Nanobody mutations against a Hamadaea SCP2 domain

The target was an SCP2 sterol-binding domain-containing protein from Hamadaea, possibly a single domain of the full protein. The site covered the side of a beta sheet, its adjoining loops and the end of a nearby helix. All structures and binding effects here were computed rather than measured, and may be mistaken.

Target sequence: MSNPTEAFFTELADRGQDPRLAGASGALRIDVHTDGDLAGKPSGHWLITFGDGEVAVARGKAPADCVVQITDDLLDRLVTGEANGMASVLRGAMSIQGDIELPIQLQRIFPGPPASRVSALEASGSAS

Starting nanobody: QVQLVQSGGGLVQAGGSLRLSCAASVRISDFFLMGWYRQAPGKQRELVADIFKSGRLIYADSGKGRFTISRDNAKNTVYLQMNRLKPEDTAVYYCHARVRGSGGAQAWGQGTQVTVSS

In silico complex, binder last:
Amino acid sequence: MSNPTEAFFTELADRGQDPRLAGASGALRIDVHTDGDLAGKPSGHWLITFGDGEVAVARGKAPADCVVQITDDLLDRLVTGEANGMASVLRGAMSIQGDIELPIQLQRIFPGPPASRVSALEASGSAS
Amino acid sequence: QVQLVQSGGGLVQAGGSLRLSCAASVRISDFFLMGWYRQAPGKQRELVADIFKSGRLIYADSGKGRFTISRDNAKNTVYLQMNRLKPEDTAVYYCHARVRGSGGAQAWGQGTQVTVSS
Repeated sequence: MSNPTEAFFTELADRGQDPRLAGASGALRIDVHTDGDLAGKPSGHWLITFGDGEVAVARGKAPADCVVQITDDLLDRLVTGEANGMASVLRGAMSIQGDIELPIQLQRIFPGPPASRVSALEASGSAS
Repeated sequence: QVQLVQSGGGLVQAGGSLRLSCAASVRISDFFLMGWYRQAPGKQRELVADIFKSGRLIYADSGKGRFTISRDNAKNTVYLQMNRLKPEDTAVYYCHARVRGSGGAQAWGQGTQVTVSS
């Protein structure tokens, strides 16, 4: 049984591809903190590698082109669409060092905001 | 249906070296990556080293500077050379591969014990 973050990254790894990531190249490390202290020692690490239209996911600390510091709670909310990544960076709720293109590309596959307002109108008006 | 068969491993004194091998049942040029993971008792399986189709290498911090991953496409084999081994390197080591473009197309070797005595 997996929490939302584990479920999300397991599914991504099993798929191995996502058209929204086709332009991404490089390695992104996500350092996950369970005690809310982003300056402290992370409790876990995800490594996401992009290239050749492929994606791979691993556990472990390794050098990467970009490193994100984030709490486990916030990461769960990002992968479920309950939080917005850019807003979280601006509020200082997570930090990004290195090639910012990588987390921007990854963010595009996270669920969007609820479809109750804007997305529902855009889908009905433009998608036909 | 991809099979990975490992060889190597065993007992070695601290400061020693071992070379692990992993032979694939299909051409390894078709893989997005091949690599090595390890799992010590009571711990999660963690990355040791990856080699990607592009030639990019990623080494986990735990073995950086001591471990070298390489591949021989003619033999469909990936190697992990482990030097200056420490007791902390004691674990079951697994070969791993992911085939390009296939969902769920990850393959794992059977595992080999590496034990480093002090």

Numbering ran sequentially along each chain, without an antibody scheme. In the starting model, the nanobody's CDR2 and framework lay along target strand residues Leu47, Thr49, Ala58 and Arg59 and reached the loop beyond, while CDR1 and CDR3 gathered around target Glu54. Each mutant changed one nanobody residue and was compared with the baseline, the best design up to that point.

Phe32 to Tyr, in CDR1, scored far below the baseline. The phenylalanine had rested against target Glu54 and Ala56, whereas the mutant could not be placed on the target with confidence. The added hydroxyl may have lacked room or a hydrogen-bonding partner.

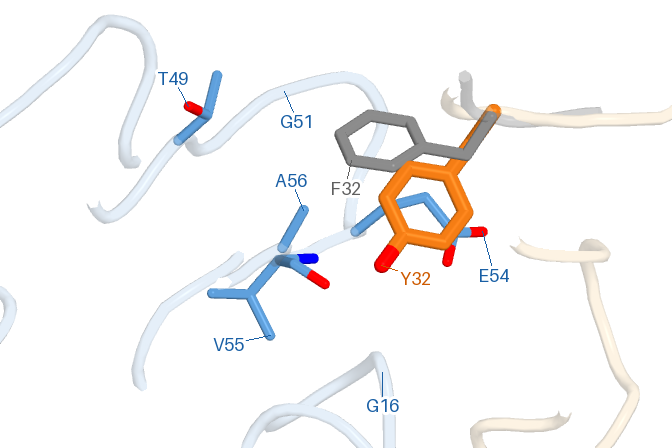
Phe32 to Tyr, laid onto the baseline pose near target Glu54 and Ala56, with the old side chain gray, the new one orange and target residues blue. Here and below, any dashes link polar atoms that lie close in one sampled model; the description keeps to bonds found in a majority of the models.

Gln106 to Arg, in CDR3, was predicted to destabilize the complex severely. Glutamine had only grazed target Ala13 and Asp14 in the helix, and arginine gave no reliable binding geometry. A nearby aspartate was thus no guarantee that a positive charge would help, though such light contact did not explain so large a loss.

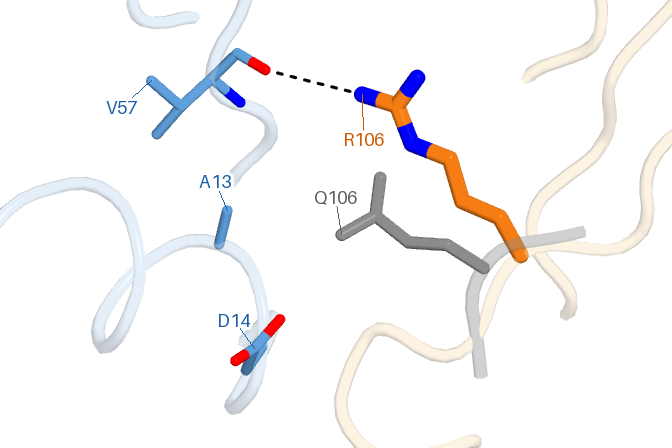
Gln106 to Arg, with target Ala13, Asp14 and Val57.

With Gln106 to Val, predicted affinity decreased. The brush with target Ala13 and Asp14 disappeared, and nothing persistent replaced it. Taken with the arginine mutant, this suggested that glutamine's reach and neutral amide suited the helix end.

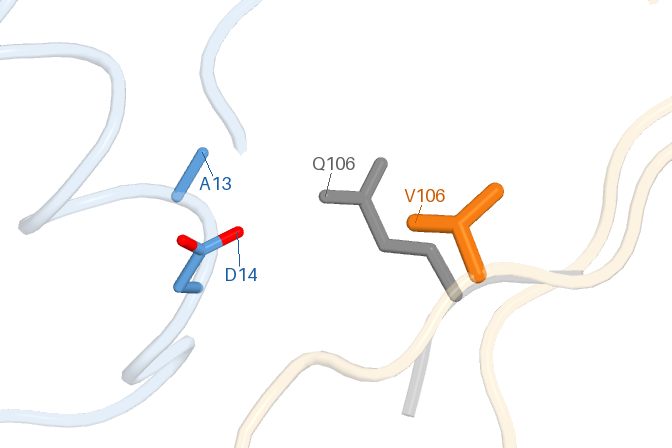
Gln106 to Val, with target Ala13 and Asp14.

Ser54 to Asn, in CDR2, was expected to enhance affinity. Neither residue made lasting contact with the target, so the contacts offered no explanation. Asparagine is common in turns and might have influenced the loop's shape. This mutant became the baseline.

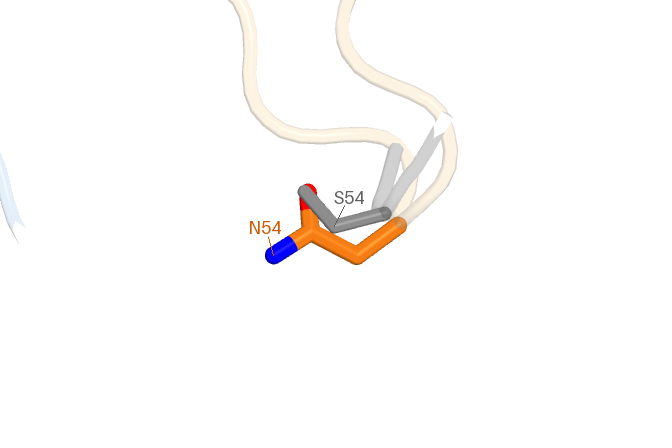
Ser54 to Asn, with no target residue close enough to draw.

Predicted binding for Ile58 to Val, also in CDR2, was sharply reduced. Isoleucine had packed against target Leu47, but valine, one carbon shorter, only skimmed that leucine and target Ala62. The hydrophobic contact apparently depended on the extra reach. A backbone hydrogen bond from nanobody Ser102 to target Gln17 was also lost.

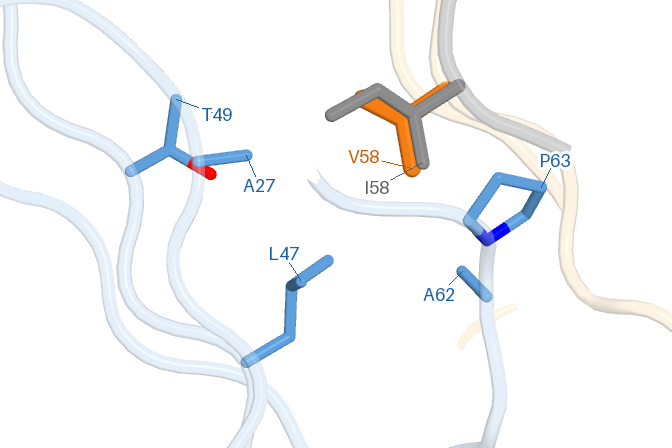
Ile58 to Val, with target Ala27, Leu47, Thr49, Ala62 and Pro63.

Gly101 to Ala, in CDR3, scored well below the baseline. Glycine's backbone had hydrogen-bonded to target Glu54, and with alanine the placement of the nanobody became uncertain. Even a methyl group may have crowded the loop or restricted a backbone shape that glycine adopts easily.

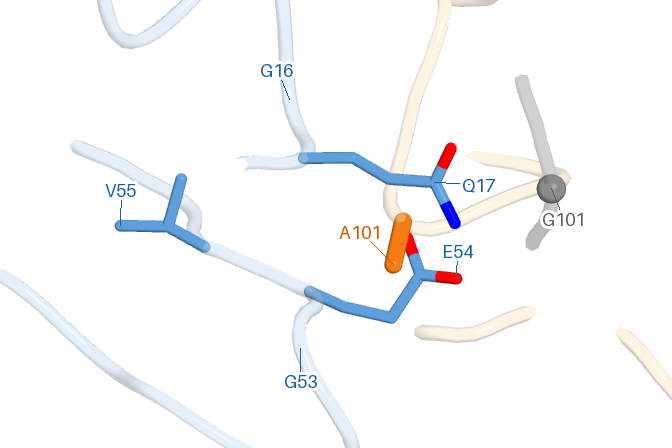
Gly101 to Ala, laid onto the baseline pose near target Gly16, Gln17 and Glu54.

Gly103 to Asn left predicted binding essentially unchanged. Both residues lightly touched target Asp14 and Arg15, so this CDR3 position seemed to have room for a side chain without profiting from it. Nanobody Phe32 lost its contact with target Ala56, and the Ser102 bond to target Gln17 dropped out, at no evident cost. Gly103 was kept.

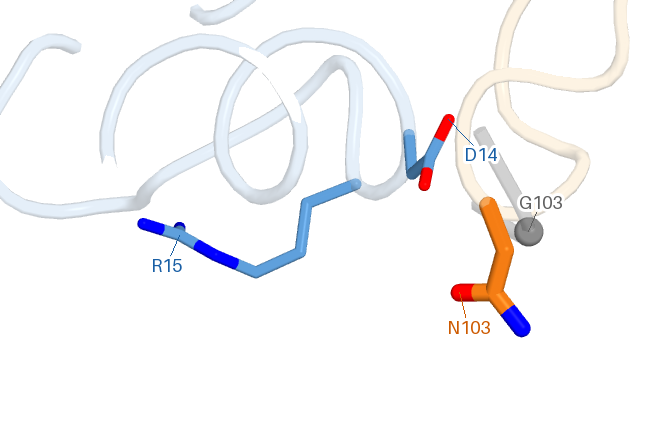
Gly103 to Asn, with target Asp14 and Arg15.

For Phe32 to Arg, predicted affinity fell steeply. In this baseline the ring lay across target Phe50, Gly51, Glu54, Val55 and Ala56, while the mutant yielded no trustworthy complex. Arginine could in principle have paired with the glutamate, but a flexible, charged chain was probably a poor substitute for a flat nonpolar face.

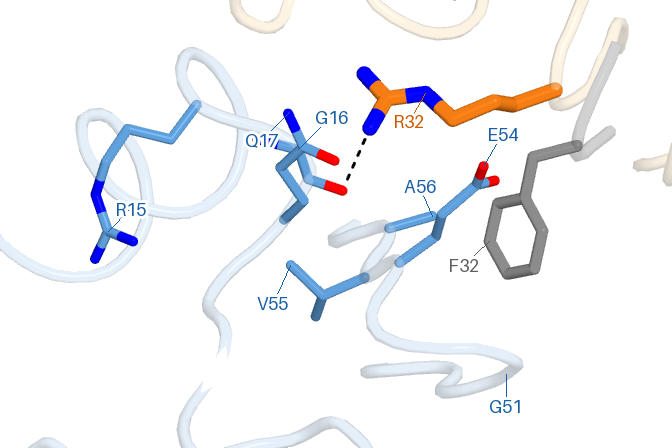
Phe32 to Arg, with target residues including Gly51, Glu54, Val55 and Ala56.

Arg100 to Leu, in CDR3, scored about level with the baseline. Leucine leaned on target Glu54 as arginine had, which suggested that the contact came from the hydrocarbon portion and needed no charge. Nanobody Phe32 no longer packed against target Val55, and the Ser102 bond to target Gln17 was again absent. Arg100 stayed.

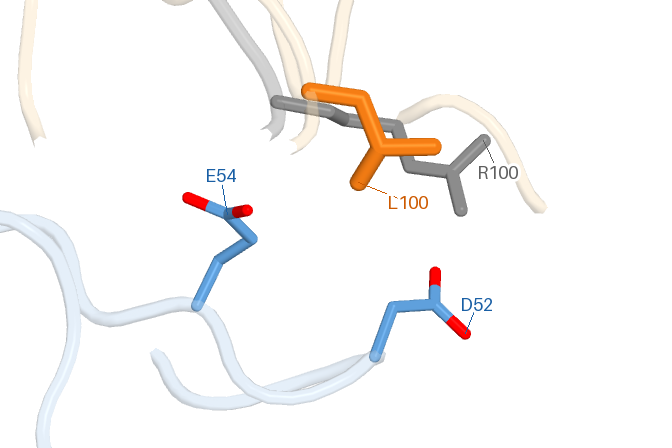
Arg100 to Leu, with target Asp52 and Glu54.

Phe32 to Leu was expected to reduce affinity greatly. No dependable pose replaced the ring's broad contact from target Phe50 and Gly51 across to Ala56. Since tyrosine retained aromaticity and leucine retained hydrophobicity, the position appeared to need phenylalanine's particular combination of size, flatness and an unsubstituted ring.

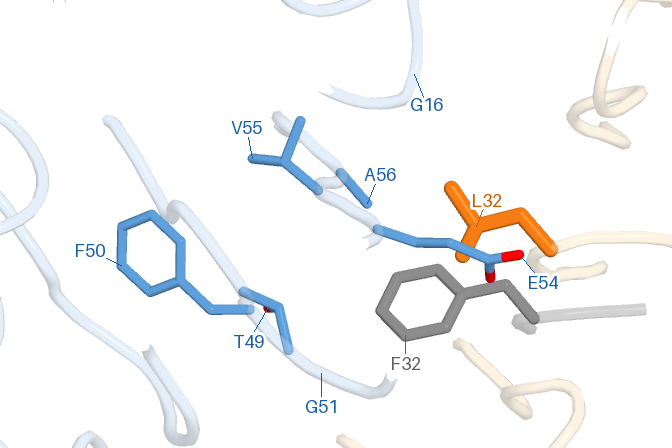
Phe32 to Leu, with target residues including Phe50, Gly51, Glu54 and Ala56.

Ile58 to Thr was predicted to destabilize the complex. Like valine, threonine made only glancing contact with target Leu47 and Ala62, and the Ser102 bond to target Gln17 was lost. The polar threonine fared less badly than valine, so shortness was a likelier shared cause than polarity.

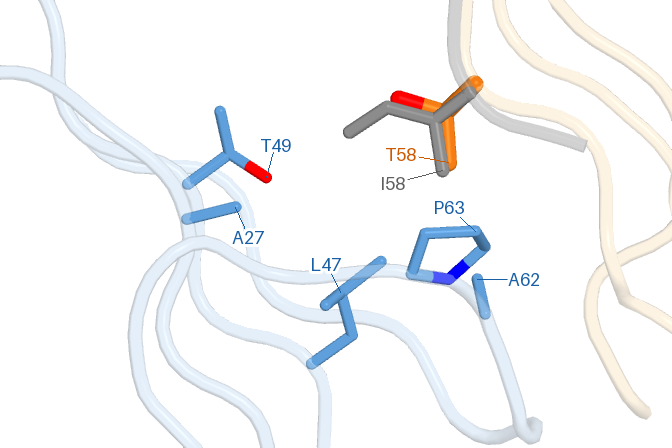
Ile58 to Thr, with target Ala27, Leu47, Thr49, Ala62 and Pro63.

Tyr59 to Phe, in CDR2, lowered predicted affinity. Either ring just brushed target Ala62 and Pro63, leaving the result unexplained by interface contacts. The hydroxyl may have served a purpose within the nanobody itself.

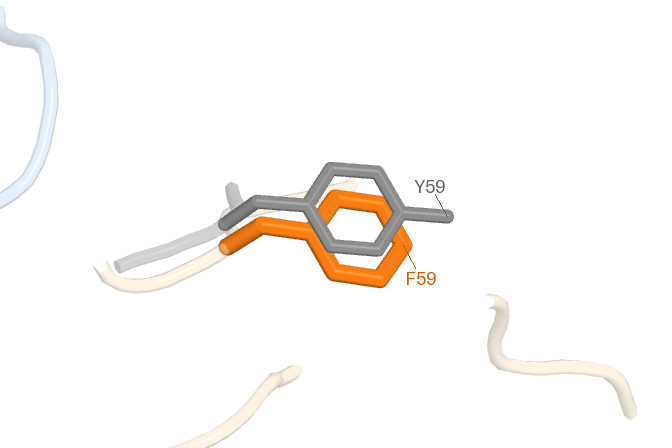
Tyr59 to Phe, with no target residue close enough to draw.

With Gly101 to Arg, predicted binding was reduced. The backbone hydrogen bond to target Glu54 vanished, as did the Ser102 bond to target Gln17, and arginine found no consistent partner. Both a small and a large side chain had now cost something here, consistent with a loop that relied on glycine, although the contacts did not show why alanine cost more.

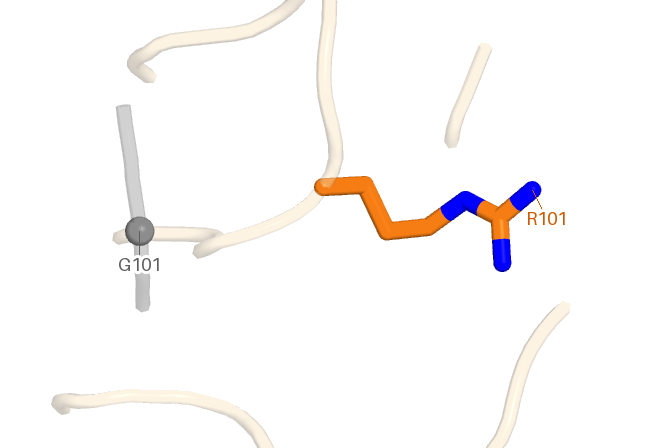
Gly101 to Arg, with the baseline nanobody laid onto the mutant's pose and no target residue close enough to draw.

Arg98 to Lys, in CDR3, scored above the baseline. Arginine had formed a salt bridge with target Glu54 in the starting model, but in the current baseline it only packed against target Gly16. Lysine kept that packing, hydrogen-bonded to the Gly16 backbone, lay against target Val55 and Ala56, and made the salt bridge to Glu54. Its compact charged tip plausibly fitted between loop and strand better than arginine's broad guanidinium. The gain came despite the loss of nanobody Phe32's contact with target Val55 and of a hydrogen bond from nanobody Gln106 to target Asp14. Lys98 joined Asn54 in the baseline.

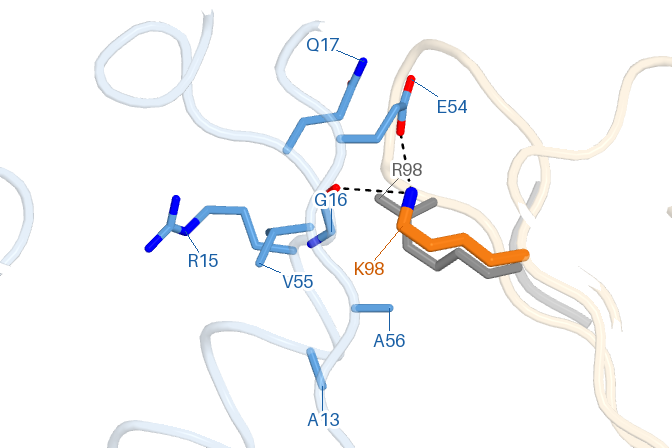
Arg98 to Lys, with target residues including Gly16, Glu54, Val55 and Ala56.

Gly104 to Leu, in CDR3, made no appreciable difference to predicted affinity. Glycine had skirted target residues Asp14 through Gln17, whereas leucine held no stable contact. Nanobody Gln106 gained packing against target Ala13 while Lys98 lost its packing against target Val55 and Ala56, changes that may have offset each other. Gly104 was retained.

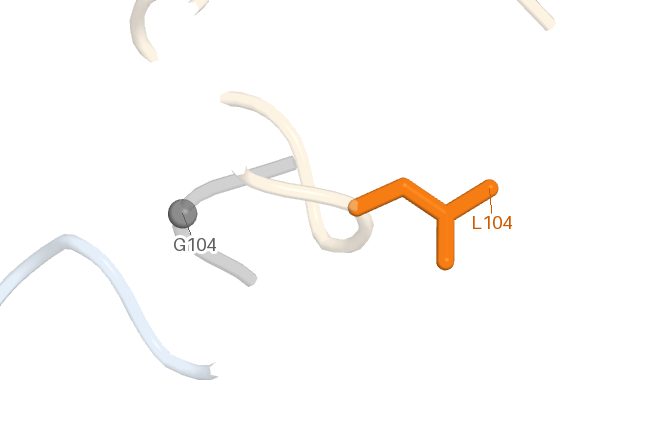
Gly104 to Leu, with the baseline nanobody laid onto the mutant's pose and no target residue close enough to draw.

The best design overall carried Ser54 to Asn and Arg98 to Lys. It scored far above the starting nanobody, and its interface was predicted with confidence.

Final nanobody: QVQLVQSGGGLVQAGGSLRLSCAASVRISDFFLMGWYRQAPGKQRELVADIFKNGRLIYADSGKGRFTISRDNAKNTVYLQMNRLKPEDTAVYYCHAKVRGSGGAQAWGQGTQVTVSS

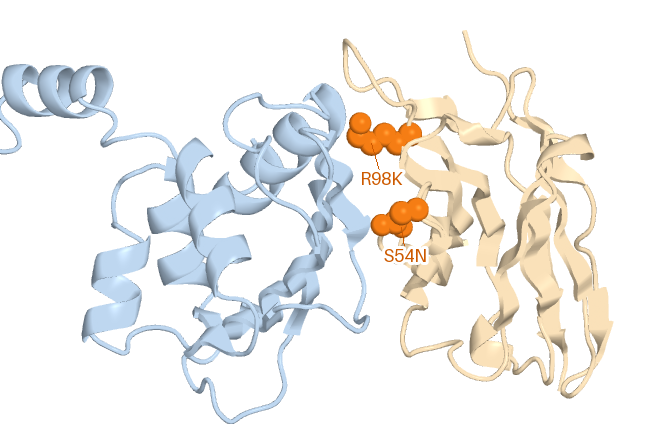
The final complex, with the target pale blue, the nanobody pale orange and the side chains that differ from the start as orange spheres.

For this target, the predictions favored a binder that surrounded target Glu54 and packed closely on the strands. On the nanobody, that meant phenylalanine at 32 over target Phe50, Gly51 and Glu54, lysine at 98 bridging target Gly16 and Glu54, and glycine at 101 hydrogen-bonding through its backbone to target Gln17 and Glu54. Isoleucine at 58 had the length to reach target Leu47, and glutamine at 106 bonded to the backbone of target Ala13. Asparagine at 54 and tyrosine at 59 were preferred for reasons the contacts did not reveal.

Other modelled contacts persisted but were never tested. Nanobody Tyr37 and Phe52 packed against target Ala58 and Thr49, respectively, and nanobody Arg56 paired with target Asp65. Nanobody Gln44 and Leu47 hydrogen-bonded to target Arg59, and nanobody Asp61 to target Lys61.

Nanobody positions 100, 103 and 104 tolerated the substitutions tried, without predicted benefit. The predictions argued against replacing Phe32, shortening Ile58, adding a side chain at Gly101, or introducing arginine merely because an acidic target residue lay nearby.